A nanobody against a DeoR-like sensor domain, one variant at a time

The starting design was a 118-residue nanobody, modelled with its CDR2, its CDR3 and part of its framework resting against the C-terminal sensor domain of a DeoR-like transcriptional repressor from Mesorhizobium. All structures and binding outcomes here are computer predictions, and none was measured.

The target sequence: MRHGAAEQPGAEEARAPELTVATNSPGVASALADLPLVELFVLGGRYVRDLGTCVGGDTLAAVAQLGADLYFLGSCGLDASRGVTAFDSAEAEVKRAMAGNSAGIVIVVTNDKLATAAPYRVAAPDAISHLVVDKTAPSPILADFERLGAEIHFA

The starting nanobody: QVQLQESGGGLVQAGGSLRLSCTTSGFTVNDRQLSWFRQAPGEEREFVGRIERYGGVTRYADSVKGRFTISRDNAKNTFYLQMNSLKTEDTAVYYCAAIDYYPGESYWGQGTQVTVSS

This is the structural model for those sequences.
């Protein structure tokens, strides 16, 4: 697990340096800044407070220079027919770019986001590699994602 | 113009093996998530396995783990599904797909029939 575009930290595997993280979230960057086994790339650009992330052309240009093993994506709608969706068009644009420059996508969502859809499409439902959910998530909804190819993980 | 074409389907006895090929054009096979799905009569299409973009990381449905293997040959623009220890439950039309994370850009083959007799 060498490269990840993440709104959350990647999985720990071994020792130093064991993980490279690129993030457009100052909050994620701050949370990872003091971890000695993490090499951190901070993707800048126009910061939008309501999103907590950088968006826009400078951010997209930075993302275009990266290839990641996994993109960890949260704060999204998730539906078996609509896939991964976002509520803000600039947010969706960056998320599409990060997903498109990554080998796989990990969706991390709370139960209230399951079976929901927002206006802007980010990724097709069959593009999800891993889905991380709460232990109490409803089994029928998860079965739909398994049929589409997602591997389910409980947090 | 993106095209995918499956080949290698047919009739095989339970316990036997079969190798499906998906020949692609219009993209580089290493640049896309490449997946196999199957659909039995009266059932919804279901995931069989995939190979991720870049590198060789693979993932399989639980029903086929240990029996099926996906590989690709970048030079031939082709990827494969090796099916071993086949069961009658594996009878289905098998589809290859190149999955795109951007909306509306996933591409599918026309399917190839695999029939496993007891």
């Amino acid at each position: 697990m060498r490269h990840g575009a993440a709104e959350q930290p990647g999985a720990e595997e071994a020792r130093a340096p064991e993980l490279t993280v690129a993030t457009n979230s100052p909050g994620v960057a701050s949370a990872l800044a003091d971890l000695p086994l993490v090499e951190l790339f901070v993707l800048g650009g126009r910061y939008v407070r309501d999103l907590g992330t950088c968006v826009g052309g400078d951010t997209l240009a930075a993302v275009a220079q990266l290839g990641a093993d996994l993109y960890f994506l949260g704060s999204c709608g998730l539906d078996a027919s609509r896939g991964v969706t976002a509520f803000d068009s600039a947010e969706a644009e960056v998320k599409r770019a990060m997903a498109g420059n990554s080998a796989g996508i990990v969706i991390v969502v709370t139960n209230d986001k399951l079976a929901t859809a927002a206006p802007y499409r980010v990724a097709a439902p069959d593009a999800i590699s891993h889905l991380v959910v709460d232990k109490t998530a409803p089994s029928p909804i998860l079965a739909d994602f398994e049929r589409l190819g997602a591997e389910i993980h409980f947090a | 113009q993106v095209q995918l074409q499956e080949s290698g389907g047919g009739l095989v006895q339970a316990g036997g093996s079969l190798r499906l090929s998906c020949t692609t054009s219009g993209f580089t096979v290493n640049d896309r998530q490449l997946s196999w799905f199957r659909q039995a009569p009266g059932e919804e299409r279901e995931f069989v396995g995939r190979i991720e973009r870049y590198g060789g990381v693979t993932r399989y449905a639980d029903s086929v783990k240990g029996r099926f293997t996906i590989s690709r040959d970048n030079a031939k623009n082709t990827f494969y599904l090796q099916m071993n220890s086949l069961k009658t439950e594996d009878t289905a039309v098998y589809y290859c797909a190149a999955i795109d994370y951007y909306p509306g850009e996933s591409y599918w083959g026309q399917g190839t029939q695999v029939t496993v007799s007891s």

Residues are numbered sequentially along each chain, with no antibody numbering scheme. In the framework, F37 leaned on target L148, E44 formed a salt bridge with target R147, and F47 lay over target L148 and G149 while its main chain hydrogen-bonded to that of R147.

CDR2 supplied mostly polar contacts. Its R50 reached the backbone of target I128 and G149, and its R53 the backbone of target G100. Binder E52 hydrogen-bonded to target S129 and touched target A103, while binder R59 engaged target H130 and E151. In CDR3, I99 sat against target D126 and A127, Y101 lay among target G100, I105 and A127, and Y102 and P103 met target R96 and R121, respectively. Each variant was built on the best design so far, called the parent, and compared with it.

The I99->V variant of the binder gained predicted affinity. This CDR3 mutation trimmed away a carbon but kept a branched, nonpolar side chain, and valine still rested on the target's helical residues D126 and A127. Elsewhere, binder Q33 and R59 picked up hydrogen bonds to the backbone of target D126 and A150, respectively, while binder E52 slipped off target A103. The smaller residue may have let its neighbours settle a little differently. This variant became the parent.

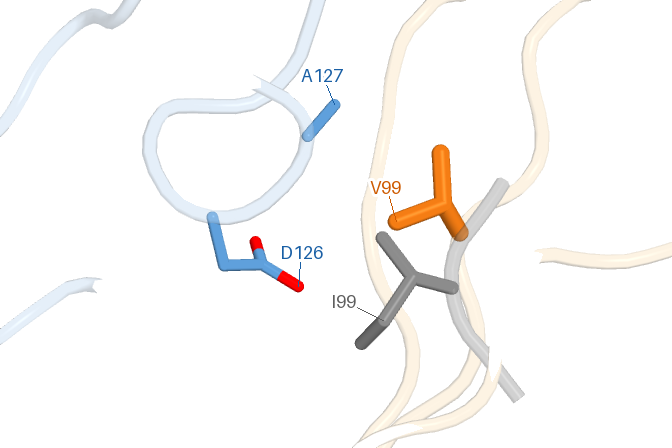
I99->V beside target D126 and A127, with the old side chain in gray, the new one in orange and target residues in blue. Dashes in these pictures mark polar contacts in a single prediction; the text follows the consensus of the predictions, so the two can differ.

Relative to the parent, R50->L in CDR2 made the predicted interaction with the target far weaker. The arginine had hydrogen-bonded to the backbone of target D126 and G149 and pressed against G149. With leucine, the model could not place the binder reliably, so there were no new contacts to read. Arginine can donate hydrogen bonds to several backbone carbonyls at once, and a shorter hydrocarbon side chain probably left that job undone.

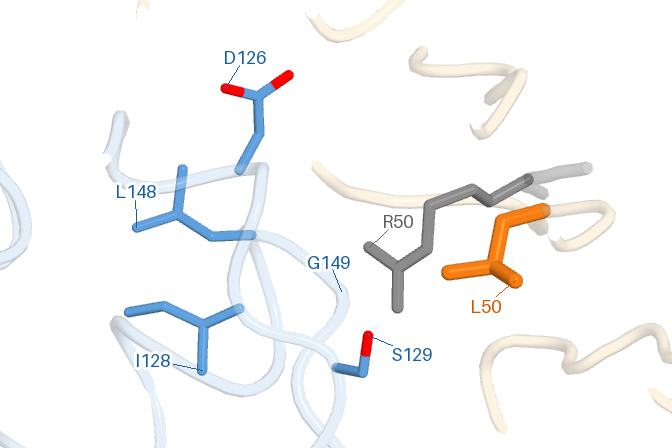
R50->L with target D126, I128, S129, L148 and G149.

Following G104->R in the binder's CDR3, the modelled complex was less stable. The glycine had only grazed target R96 and the stretch from R121 to A124. Arginine reached much further, hydrogen-bonding to the backbone of target A99, S102, A103 and A127 and lying against I105, A123 and A127. Meanwhile, binder Q33 and E52 lost their hydrogen bonds to the target. Making room for so long a side chain may have cost more than its new contacts returned.

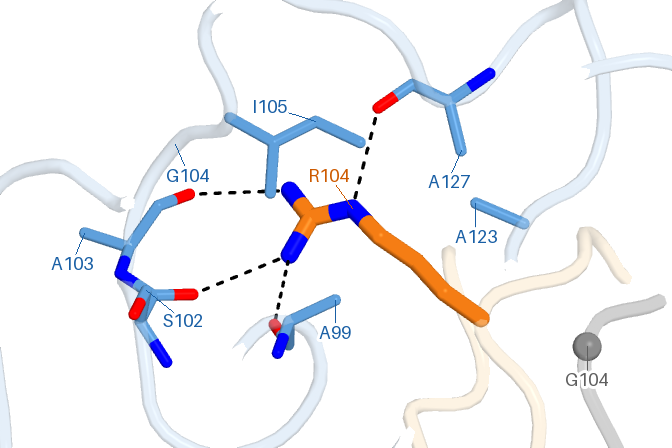
Binder G104->R among target A99, S102, A103, I105, A123 and A127.

For R50->T/Y101->F, which changed CDR2 and CDR3 together, the model predicted severely impaired binding. Threonine made no lasting contact where arginine had held the backbone of target D126 and G149. Phenylalanine, lacking the tyrosine hydroxyl, rested on target I105 and A127 instead of A99 and G100. Given the leucine result, losing R50 was the likelier culprit, but the effects of the two mutations could not be separated.

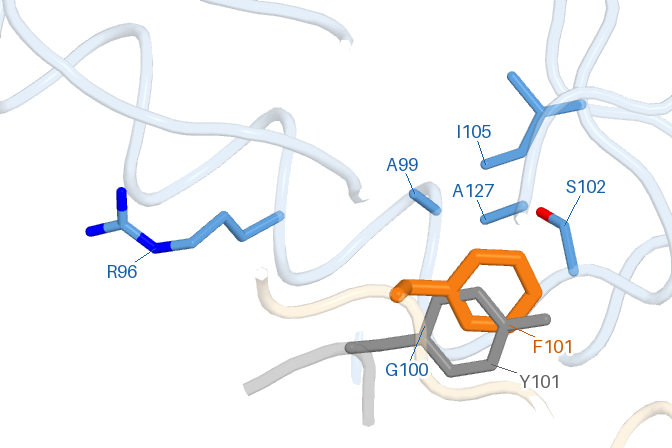
The Y101->F mutation with target R96, A99, G100, S102, I105 and A127.

With R59->W in CDR2, the binder was predicted to hold the target far less firmly. Arginine had formed a salt bridge with target E151 and hydrogen bonds to the backbone of G149 and A150. Tryptophan only leaned on E151, and binder V99 lost touch with target D126. A large, rigid ring may fit poorly beside this polar patch, although this variant alone could not distinguish the cost of added bulk from that of the lost bonds.

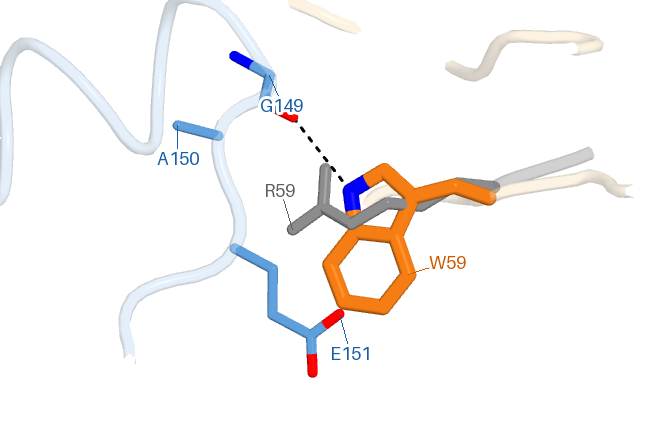
R59->W next to target G149, A150 and E151.

The Y102->S variant roughly kept its predicted affinity. In the parent, this CDR3 tyrosine only brushed target R96, and serine did the same. Removing a whole aromatic ring with so little effect suggested that the ring contributed little to the interface. With no clear gain, the mutation was not carried forward.

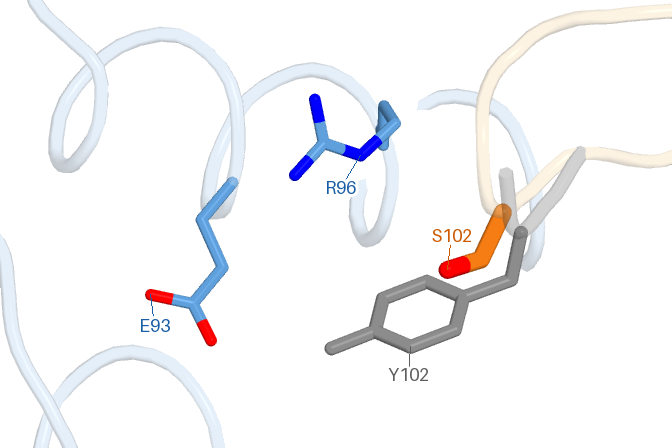
Binder Y102->S near target E93 and R96.

Compared with the parent, P103->F made the computed interaction neither clearly stronger nor weaker. Proline and phenylalanine both skimmed target R96 and R121 from CDR3. Binder Y102 gained a backbone hydrogen bond to target R96, and binder W108 replaced V99 against target D126. The new ring apparently found no surface to bury itself against, and the parent kept its proline.

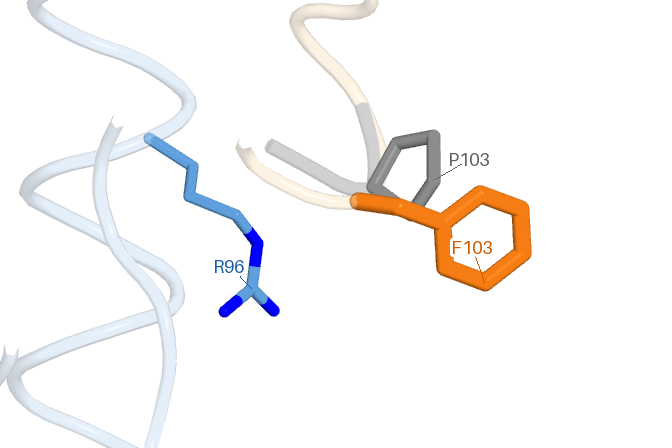
P103->F near target R96.

After P103->L at the same position, the predicted complex was about equally stable. Leucine also made only glancing contact with target R96 and R121. The backbone hydrogen bond from binder Y102 appeared again, while the bond between binder E52 and target S129 disappeared. Together, the two substitutions suggested that the loop did not depend on proline's rigidity here and gained nothing from a larger nonpolar group. The parent was unchanged.

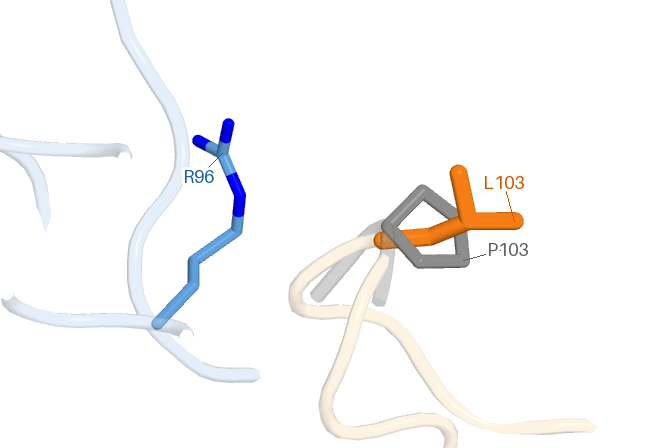
P103->L near target R96.

The model's verdict on Y101->V, also in CDR3, was impaired binding. Valine touched the same helical target residues as tyrosine had, A99 and G100, and binder P103 even gained contact with target R121 and V122. The contacts therefore did not explain the loss. One possibility is that a broad ring covers these small residues better than a short, branched side chain can.

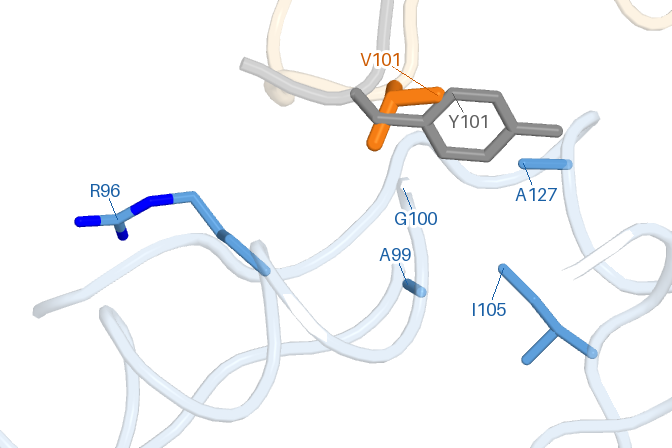
Y101->V with target R96, A99, G100, I105 and A127.

With G104->A in CDR3, the binder held the target more firmly in the model. Where glycine had hardly engaged, alanine nestled against target A123 and made a backbone hydrogen bond to R121 on the same strand. Binder R50 also regained its bond to the backbone of target I128. A methyl group may have filled a small gap without the disturbance that arginine seemed to cause, and alanine also makes a loop less flexible than glycine does. This variant, carrying V99 and A104, became the parent.

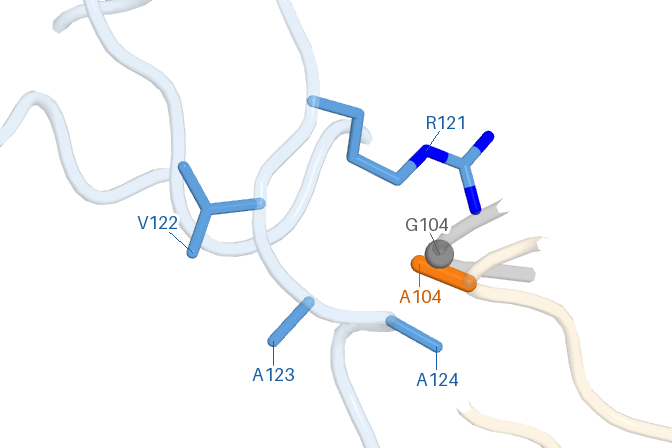
Binder G104->A beside target R121, V122, A123 and A124.

The S106->T variant lost predicted affinity. This CDR3 serine had hydrogen-bonded to target D126, and threonine kept the bond while also pressing against the aspartate. Other contacts shifted: binder F37 moved onto target D126, binder V99 came off it, and binder F47 stopped leaning on target R147. The extra methyl group may have crowded the space around D126, though the contacts offered no clear cause.

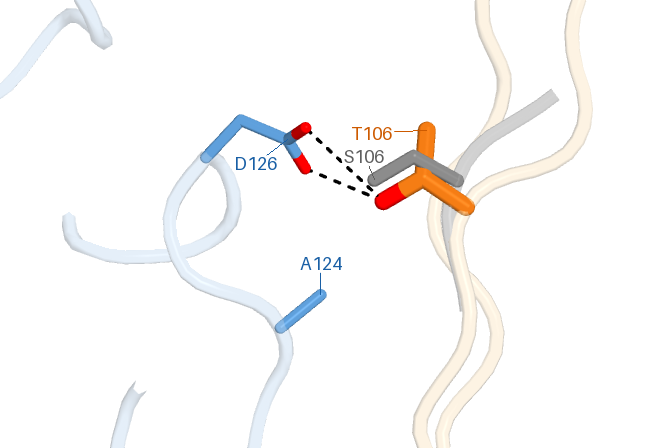
S106->T with target A124 and D126.

Relative to the parent, R50->F made the predicted interaction far weaker. By this point the CDR2 arginine was hydrogen-bonding to the backbone of target D126, I128, L148 and G149. Phenylalanine offered size but no side-chain hydrogen-bond donor, and no trustworthy arrangement of the complex emerged. Alongside the leucine and threonine variants, this pointed to a site that needs both the reach and the polar tip of arginine.

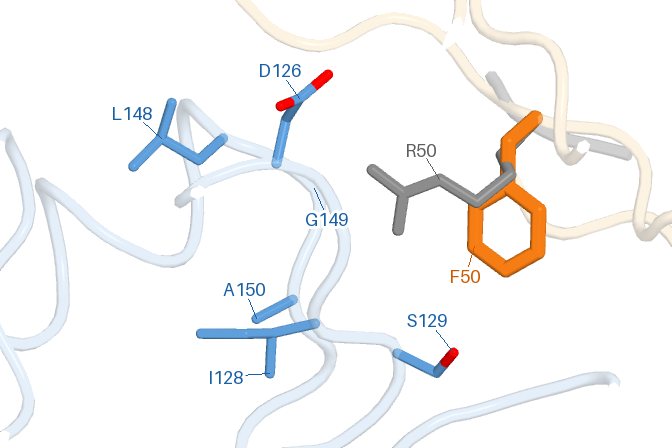
R50->F, overlaid on the parent's pose, with target D126, I128, S129, L148, G149 and A150.

Following R53->Y in CDR2, the computed complex was much less stable. Arginine had hydrogen-bonded to the backbone of target G100 and S102, where a helix ends and a loop begins, and had rested on A103. Tyrosine kept only the contact with A103. New contacts from binder Y101 to target I105 and A127 did not compensate. The end of a helix like this one exposes carbonyl oxygens, which probably suit a flexible, positively charged donor much better than a neutral ring.

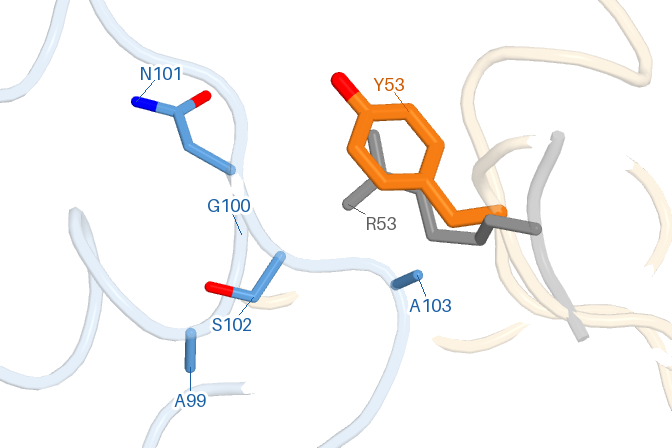
R53->Y beside target A99, G100, N101, S102 and A103.

For R59->S/E105->T, in CDR2 and CDR3, the model predicted improved binding. Serine gave up arginine's salt bridge to target E151 and its backbone hydrogen bonds, and made no persistent contact of its own. Binder E105 had only skirted target R121 and A124, and threonine stayed loosely near A124. Elsewhere, binder Y101 gained contact with target R96 and A123, and binder F37 with target D126, while binder Y102 left R96 and binder A104 lost its hydrogen bond to R121.

The gain may have come from this wider resettling, and neither mutation could be credited alone. It did show that the salt bridge was dispensable in this combination, which made bulk the more plausible problem with tryptophan at position 59. Both mutations were carried into the new parent.

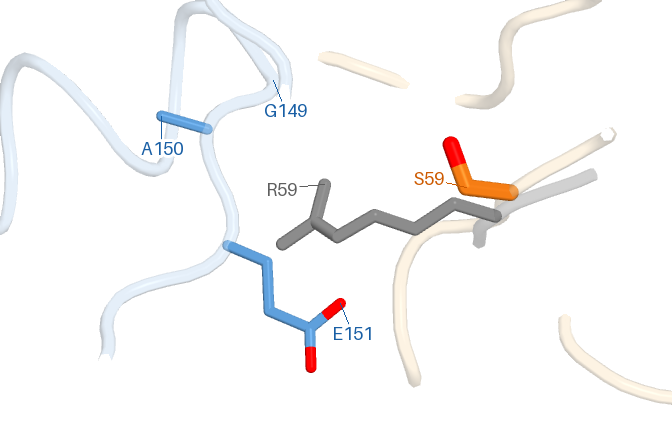
The R59->S mutation next to target G149, A150 and E151.

With R53->Y made on this new parent, the binder was again predicted to hold the target far less firmly. Arginine had bonded to the backbone of target G100 and leaned on A103, whereas tyrosine hardly reached G100, S102 or A103. Binder Y102 gained a hydrogen bond to the backbone of target A97, but binder Y101 came away from target R96. A large loss in both backgrounds strengthened the case that arginine's grip on the helix end mattered.

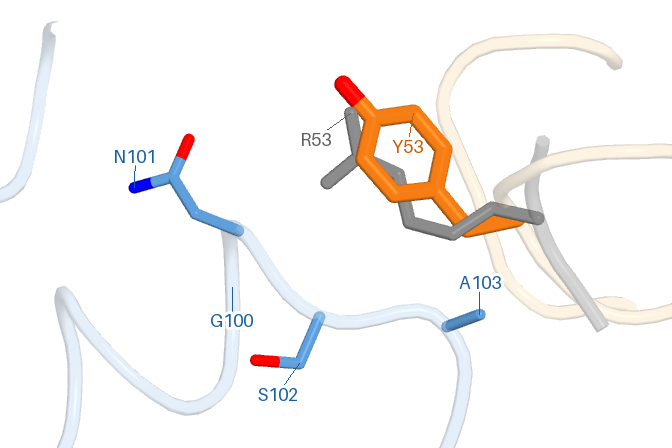
R53->Y with target G100, N101, S102 and A103.

The A104->L variant lost a great deal of predicted affinity. In the parent, this CDR3 alanine lay against target R121, V122 and A123. Leucine touched all of these and R96 as well, but binder Y101 lost contact with target R96 and A123, and binder V99 with target D126. The larger side chain seemed to take its space at its neighbours' expense. That reading fitted the whole series at this position: glycine left room, alanine filled it, and leucine and arginine were too big.

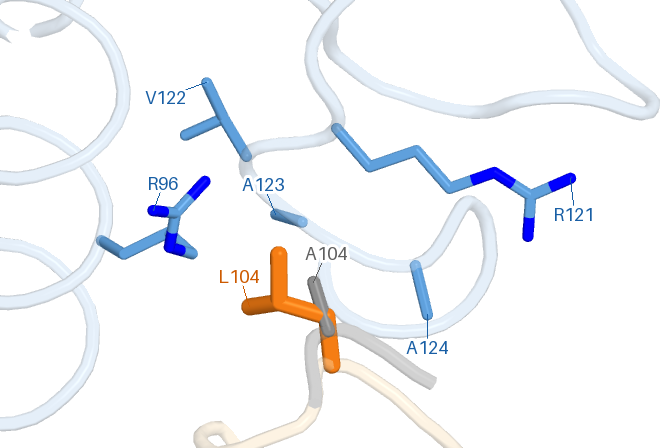
A104->L among target R96, R121, V122, A123 and A124.

The best design overall was R59->S/I99->V/G104->A/E105->T. It was predicted to bind far better than the start, and its interface was modelled with confidence.

Its sequence: QVQLQESGGGLVQAGGSLRLSCTTSGFTVNDRQLSWFRQAPGEEREFVGRIERYGGVTSYADSVKGRFTISRDNAKNTFYLQMNSLKTEDTAVYYCAAVDYYPATSYWGQGTQVTVSS

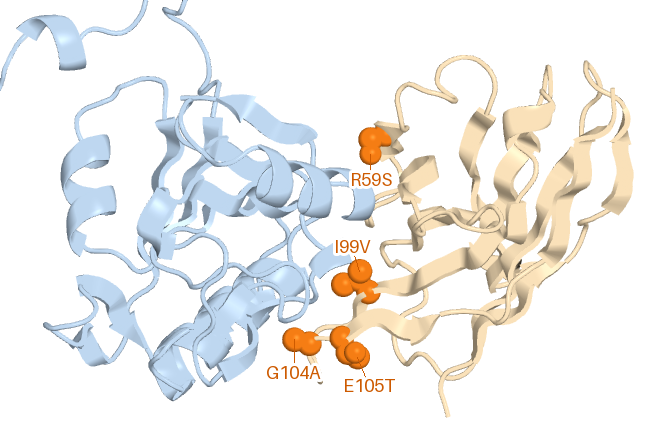
The whole final complex, with the target in pale blue, the binder in pale orange and the side chains that differ from the start as orange spheres.

Against this target, the predictions favor arginine at binder positions 50 and 53, where long, positively charged side chains can reach the backbone around target G149 and G100. Every variant that replaced either fared far worse. Binder F37, E44 and F47 lie around target R147 and L148, and binder E52 and Y54 near target A103, but these positions were never varied, so their preferences remain untested.

In CDR3, the predictions favor a close fit: valine at 99 against target D126 and A127, tyrosine over valine at 101, alanine at 104 against the target's R121 to A123 strand, and serine over threonine at 106 for the hydrogen bond to target D126. Binder positions 102 and 103 tolerated the changes tried, and serine at 59 was favored together with threonine at 105. The changes to avoid are removing either anchoring arginine, placing tryptophan at 59, and putting a large side chain at 104, even when it appears to add contacts.